Scientist: The target is a PknH-like protein from Microbacterium: MRRTRKRSPLTVAASVASMLALTGCGAQPEGTPTGAAQTSTSTVPSPTEPETAATPEQSGTAAATGIPDGFDLPPCEEQVDVAVVQADFGPEIAFIADTTDTWKPIGPAAQQALVEAEDATACLWGVPNSGQAVSIAVARTPDDGSSLIAALRDASATFSEETVGSARVFSAGELEDGDVTTAVTYVFDGPAWVTVGGGSIATADSTREVALAVHAGLAS

The starting minibinder is: SRLTKEERKEQVLKYYRGYRENVREDLEELEALKLDSPEAKELKKQLKNELKRIDKEIKEIEAV

Here is the predicted structure of the unmutated complex.
Amino acid sequence: MRRTRKRSPLTVAASVASMLALTGCGAQPEGTPTGAAQTSTSTVPSPTEPETAATPEQSGTAAATGIPDGFDLPPCEEQVDVAVVQADFGPEIAFIADTTDTWKPIGPAAQQALVEAEDATACLWGVPNSGQAVSIAVARTPDDGSSLIAALRDASATFSEETVGSARVFSAGELEDGDVTTAVTYVFDGPAWVTVGGGSIATADSTREVALAVHAGLAS
Amino acid sequence: SRLTKEERKEQVLKYYRGYRENVREDLEELEALKLDSPEAKELKKQLKNELKRIDKEIKEIEAV
Repeated sequence: MRRTRKRSPLTVAASVASMLALTGCGAQPEGTPTGAAQTSTSTVPSPTEPETAATPEQSGTAAATGIPDGFDLPPCEEQVDVAVVQADFGPEIAFIADTTDTWKPIGPAAQQALVEAEDATACLWGVPNSGQAVSIAVARTPDDGSSLIAALRDASATFSEETVGSARVFSAGELEDGDVTTAVTYVFDGPAWVTVGGGSIATADSTREVALAVHAGLAS
Repeated sequence: SRLTKEERKEQVLKYYRGYRENVREDLEELEALKLDSPEAKELKKQLKNELKRIDKEIKEIEAV
């Protein structure tokens, strides 16, 4: 499609200057990571650690999840409601493509976990033709994610860990991927491994919220 | 998905090629203005770096 358009110097400058908020490719700023709510993720009582309870719930957790070992992977458009993706990444975000054959997660441990996965579905969501994109993936793991979880715990300066119900959640913000600053959240619940991340629009809070929504769809 | 591997690959390539074209157009328009300020030079550099990143992504997808 050919676009015929006039651009003034101010239009061109504004177009790319918007990209300076993140080191991204114009995946600006809809990912407003601010707001009190996003801080509740990592600071709200570090409540992944409810000391007051020190309860059997934490100490007795066998990985007895509601997700069966052979669960079916949802197709991309069924992984999560588009309204949830738009709330965290912007109103123009849409499903773009099934990227199962081409997607690489960030980091060698996650890439190896994908190679070892029993099956996976990876999906690209973005604003068409803009570089404002994020990946969402669901995989079935043979080891309940244990090898990747161990690697993430070894990287505890980078990844924060919390427990949400039967799920373990690992999030990293301000993650450097080449010249791009990005974020990723992983959710593990029994055989299920959810990934949300990549691209300059991703933040720890936005990827966490979407990853938990994808997980909720699997657990129901 | 019902799409073949090649069809899924082409969908992803279409996305990145469209993005590349938009960045190319922005760079062409900026260069046509012949601005010489430090701000314009930095913007040109950012657009050129973005094109390099997109080209790398496209090459990686094509190799799959």

Colleague: All structures and binding effects discussed here come from computation, not from measurement.

Scientist: What does the first candidate, L43→Q/D55→E in the binder's second helix, do?

Colleague: Predicted affinity rises, and this becomes the baseline. L43 lay against the target's A13 and V16, whereas glutamine meets its M19 as the binder shifts. Position 55 makes no lasting contact with either side chain. That points toward position 43, though neither substitution is tested alone.

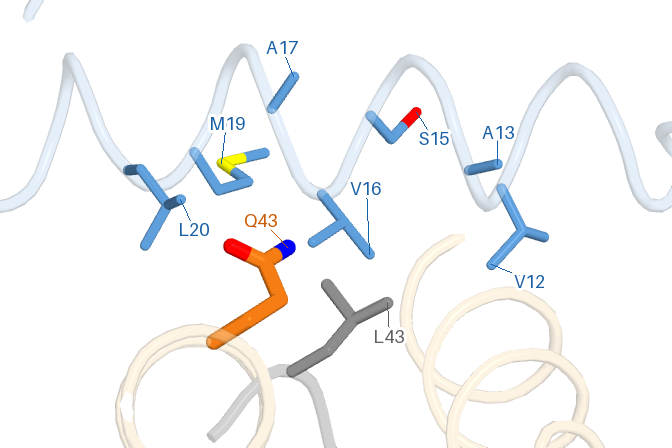
L43→Q near target A13, V16 and M19, with the old side chain gray, the new one orange and target residues blue. Only one of the repeated predictions is pictured each time, with dashes for its possible hydrogen bonds; the text follows the consensus of the predictions, so the two can differ.

Scientist: And restoring that leucine while changing a nearby residue, Q43→L/Q46→Y?

Colleague: It scores below the baseline. Leucine reaches the target's V16 and L20, while tyrosine, replacing an unengaged glutamine, rests on target M19 and hydrogen-bonds to the backbone of L22. These added contacts don't explain the loss.

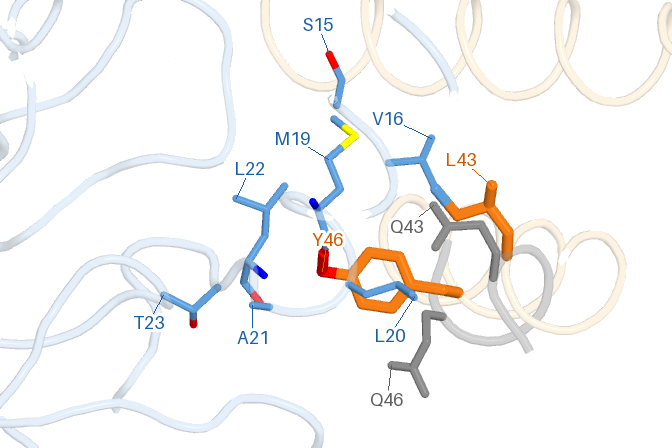
Q43→L/Q46→Y near target V16, M19, L20 and L22.

Scientist: How about Y19→L, in the first helix?

Colleague: Computed binding goes down sharply. The tyrosine lay along the target's N129, S130 and G131 loop. Leucine reaches only the latter two, and the binder's Y15 slips off target P128 and N129. A flat ring probably covers this stretch of small and polar residues better than a branched chain does.

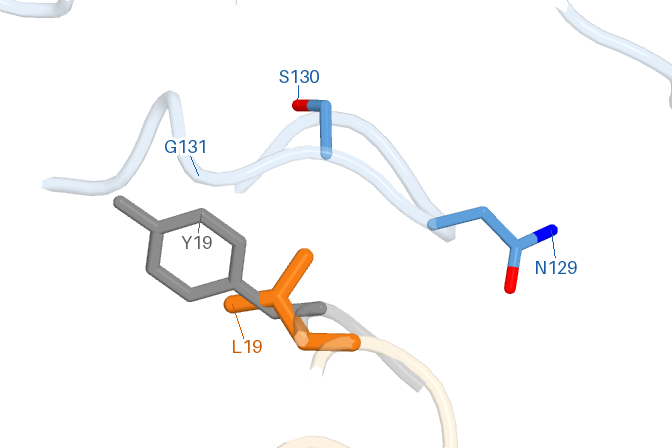
Y19→L beside target N129, S130 and G131.

Scientist: What about a polar residue there, in Y19→Q/L30→I, both on that helix?

Colleague: Predicted affinity falls a long way. Glutamine hydrogen-bonds to the backbone of target S130 but misses N129, and the binder's Y15 again leaves the loop. Position 30 newly touches target V16, and the salt bridge to target D179 passes from binder R53 to K52. A hydrogen bond seems a poor replacement for the ring, although I30 may share the blame.

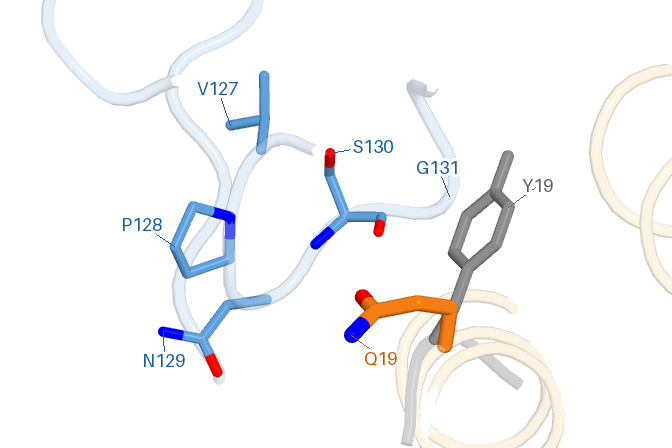
Y19→Q beside the target loop from V127 to G131.

Scientist: What happens with R8→N, early in the first helix?

Colleague: Computed binding goes down. Arginine lay against target D98 and formed a salt bridge with D101. The shorter, neutral asparagine keeps only the D98 contact, and the binder's Y15 and Y19 both lose target N129. This acidic patch appears to suit a long, positive side chain.

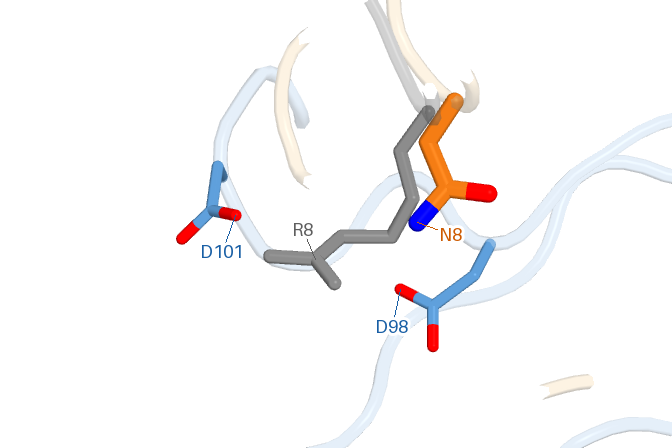
R8→N beside target D98 and D101.

Scientist: And Y19→R/E25→Y, further along that helix?

Colleague: That candidate scores far below the baseline. Y19 covered the target's N129 loop, while E25 only grazed its K6. No reliable placement emerges for the new binder, so its contacts can't be interpreted, though the result fits the earlier losses of Y19.

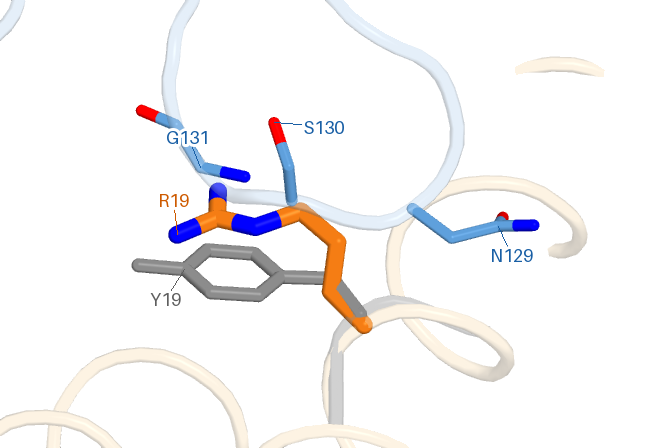
Y19→R, overlaid on the earlier design's pose, near target N129, S130 and G131.

Scientist: What about a histidine in each helix, R8→H/Q46→H?

Colleague: Predicted affinity falls steeply. H8 hydrogen-bonds to the backbone of target D98, but histidine is short and mostly uncharged, and the D101 salt bridge disappears. Position 46 stays out of contact. As with asparagine, the binder's Y15 and Y19 lose target N129. The larger drop can't be assigned to either histidine.

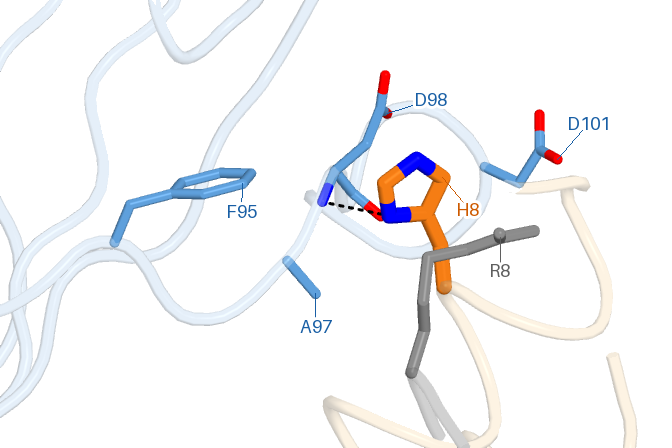
R8→H near target F95, A97, D98 and D101.

Scientist: How does V12→L/Q46→E fare, again one in each helix?

Colleague: It scores below the baseline. Valine sat against target T99, and leucine extends to A97 and T102 too, while E46 only brushes target A13. Meanwhile binder R53 loses target V180, and binder I61 loses T102. Extra bulk may nudge the second helix away, but the new negative charge could also matter.

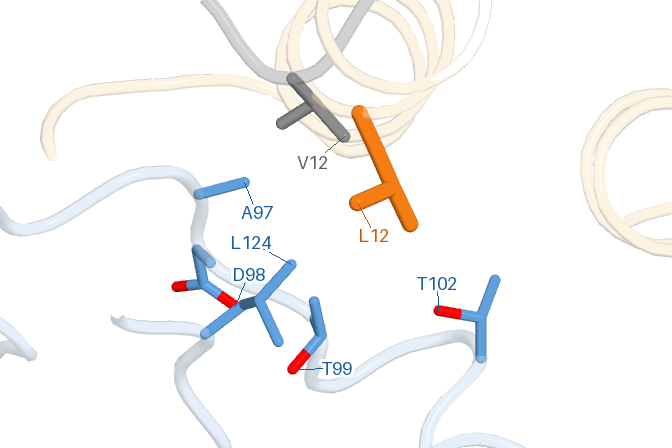
V12→L near target A97, T99 and T102.

Scientist: And E31→L, in the first helix?

Colleague: Computed binding stays about level, and the baseline stands. Neither side chain makes steady contact with the target, so the hydrophobic replacement has no evident partner there.

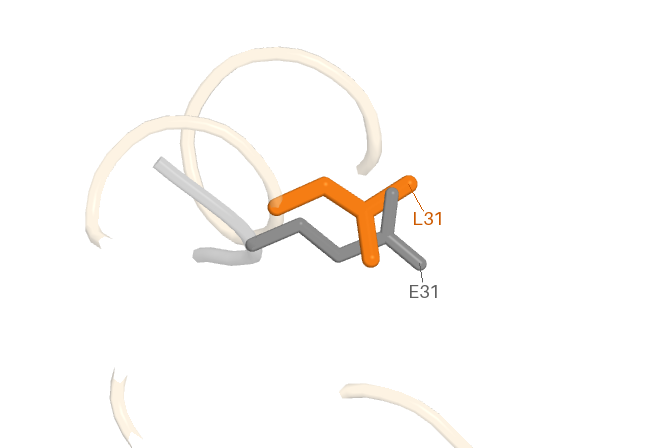
E31→L, with no target residue near enough to draw.

Scientist: What about Y19→Q paired with I61→Y, late in the second helix?

Colleague: Predicted affinity falls heavily. Y19 lay on the target's N129 loop and I61 on its T102, but this candidate has no trustworthy pose. Losing the ring at position 19 could be enough, which leaves the effect of Y61 unclear.

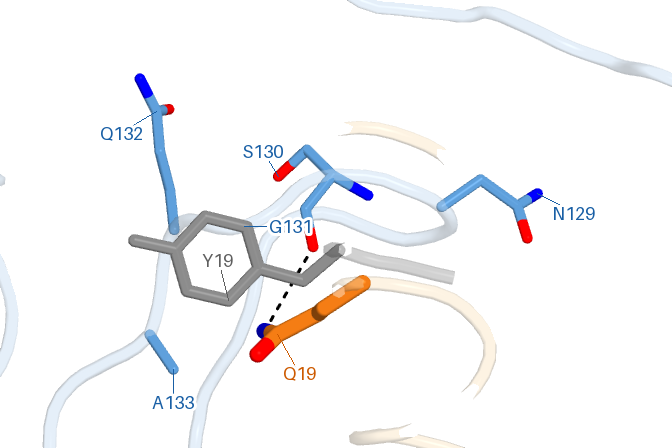
Y19→Q near target residues N129 to A133.

Scientist: And Y15→H, a turn before Y19?

Colleague: Computed binding goes up, making this the baseline. Tyrosine touched the target's I96, L124, P128 and N129. Histidine gives up L124, keeps the others and hydrogen-bonds to the backbone of N129. The smaller ring plausibly preserves the useful packing while offering a polar nitrogen to the loop.

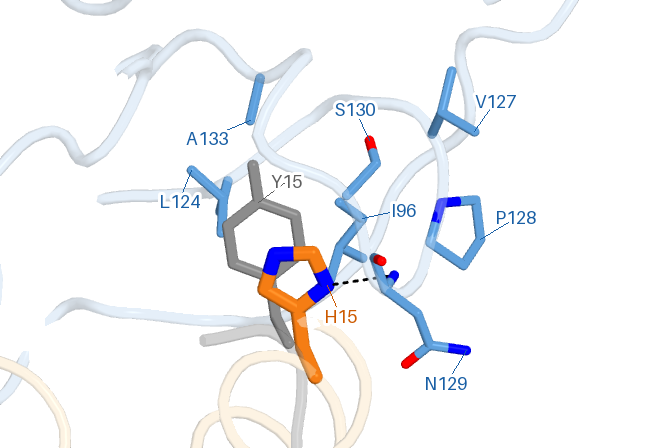
Y15→H among target I96, L124, P128 and N129.

Scientist: Suppose tyrosine returns alongside a second-helix substitution, H15→Y/E57→Q?

Colleague: Predicted affinity falls. Tyrosine regains target L124, and its hydrogen bond goes to the backbone of S130 instead of N129. Binder D26 also pairs with target R7, while position 57 has no regular partner before or after. The result agrees with a preference for histidine, though Q57 isn't tested separately.

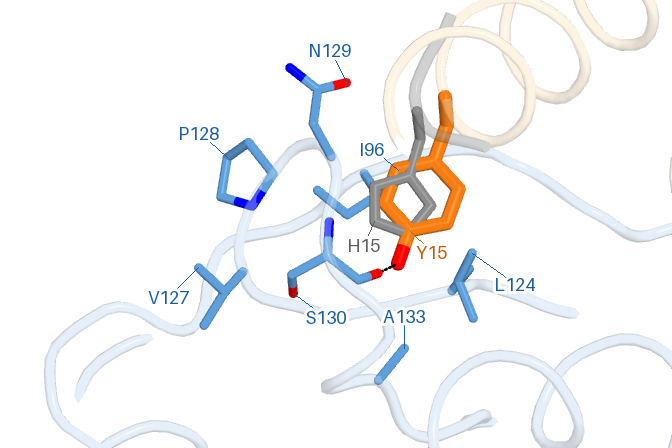
H15→Y near target I96, L124, N129 and S130.

Scientist: What does V12→A/Q43→R do, with a substitution in each helix?

Colleague: It scores above the baseline and takes its place. Valine now lay against target A97 and T99, and alanine merely grazes A97. Q43 only skimmed target P9, and arginine has no persistent contact. The binder's Q11 settles onto target F95, while its I61 and V64 leave T102. A smaller residue 12 may let the helix seat better, consistent with the leucine result, but arginine could contribute.

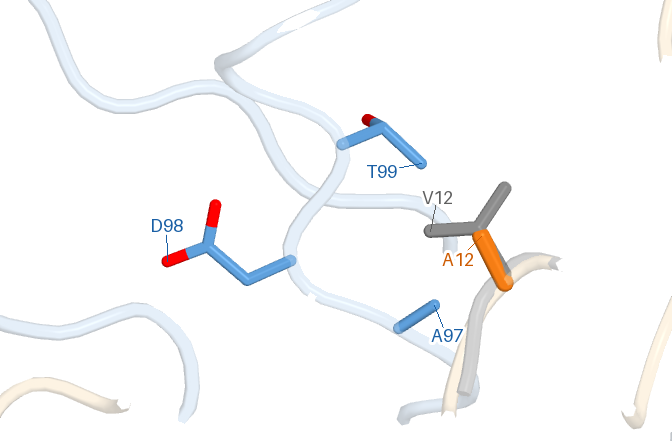
V12→A beside target A97, D98 and T99.

Scientist: And L3→M/E50→D, in the opening loop and second helix?

Colleague: Predicted affinity is essentially unchanged, so neither substitution is kept. Both side chains at position 3 only graze target D98, and the shorter aspartate loses glutamate's faint contact with target P9 and G131. Binder Q11 gains packing and a backbone hydrogen bond with target I96, without a net benefit.

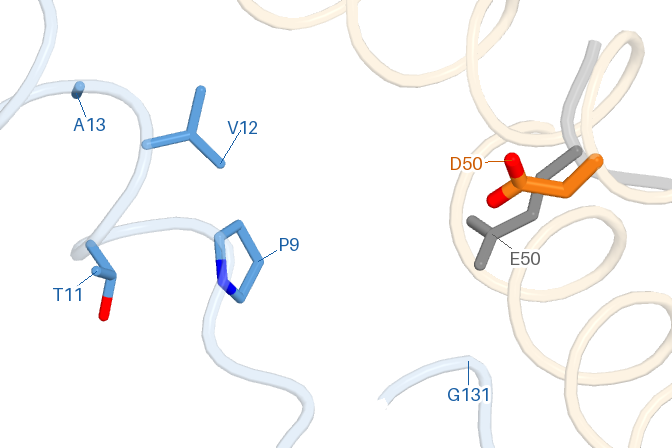
E50→D near target P9 and G131.

Scientist: What about Y19→S with R53→F, in the second helix?

Colleague: Computed binding goes down by a wide margin. The binder adopts a different pose, with serine touching target N129 and hydrogen-bonding to the backbone of S130, but missing G131. R53 had a salt bridge to target D179 and lay on V180. Phenylalanine meets the target's A133, V180 and G199 but has no charge to offer. Either the missing tyrosine or the lost bridge could be responsible.

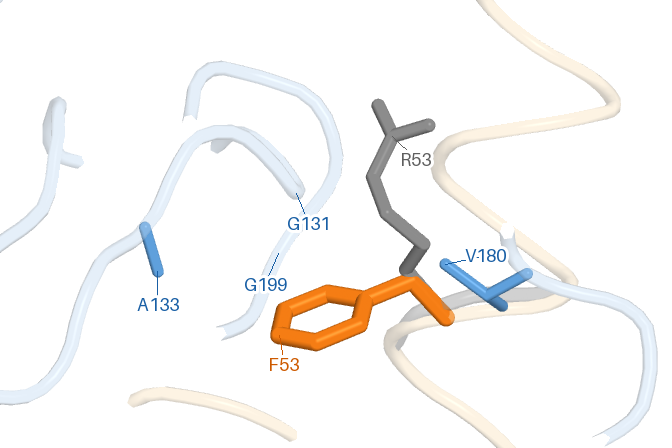
R53→F, with the old binder overlaid on the new pose, near target G131, A133, V180 and G199.

Scientist: Which design is best overall?

Colleague: The one carrying V12→A/Y15→H/L43→R/D55→E relative to the start. It scores far above the starting binder, and its interface is predicted with confidence. Its sequence is: SRLTKEERKEQALKHYRGYRENVREDLEELEALKLDSPEAKERKKQLKNELKRIEKEIKEIEAV

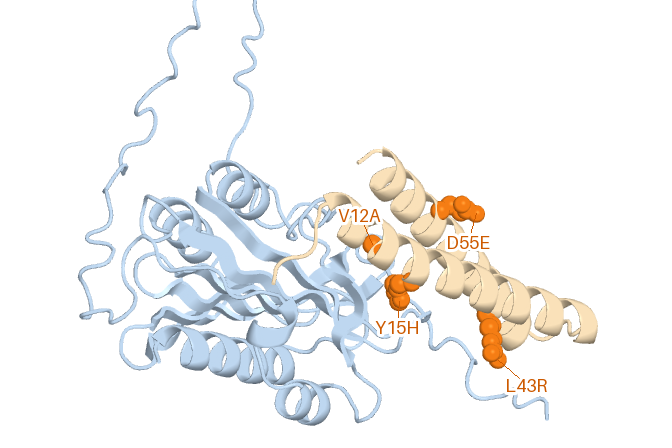
The final complex, with the target pale blue, the binder pale orange and side chains that differ from the start as orange spheres.

Scientist: So what does this target want from a binder?

Colleague: The predictions favor a first helix with two rings on the target's P128 to G131 loop, tyrosine at position 19 and histidine at 15, joined by N22 hydrogen-bonding to the backbone of target N129. They also favor a long, positive side chain at position 8, facing target D98 and D101.

In the final model, binder Q11 lies along target F95, A97 and D98, binder Y16 rests on L124, and binder V64 touches D101. On the second helix, N49 and R53 engage target D179, with R53 also covering V180. A small residue at 12 and a polar one at 43 look preferable, though those lessons come from paired substitutions.

The predictions argue most strongly against replacing Y19, followed by removing the charge at position 8. They also caution against adding bulk just to gain contacts, since larger side chains at 12 and 46 touch more of the target in candidates whose computed binding goes down.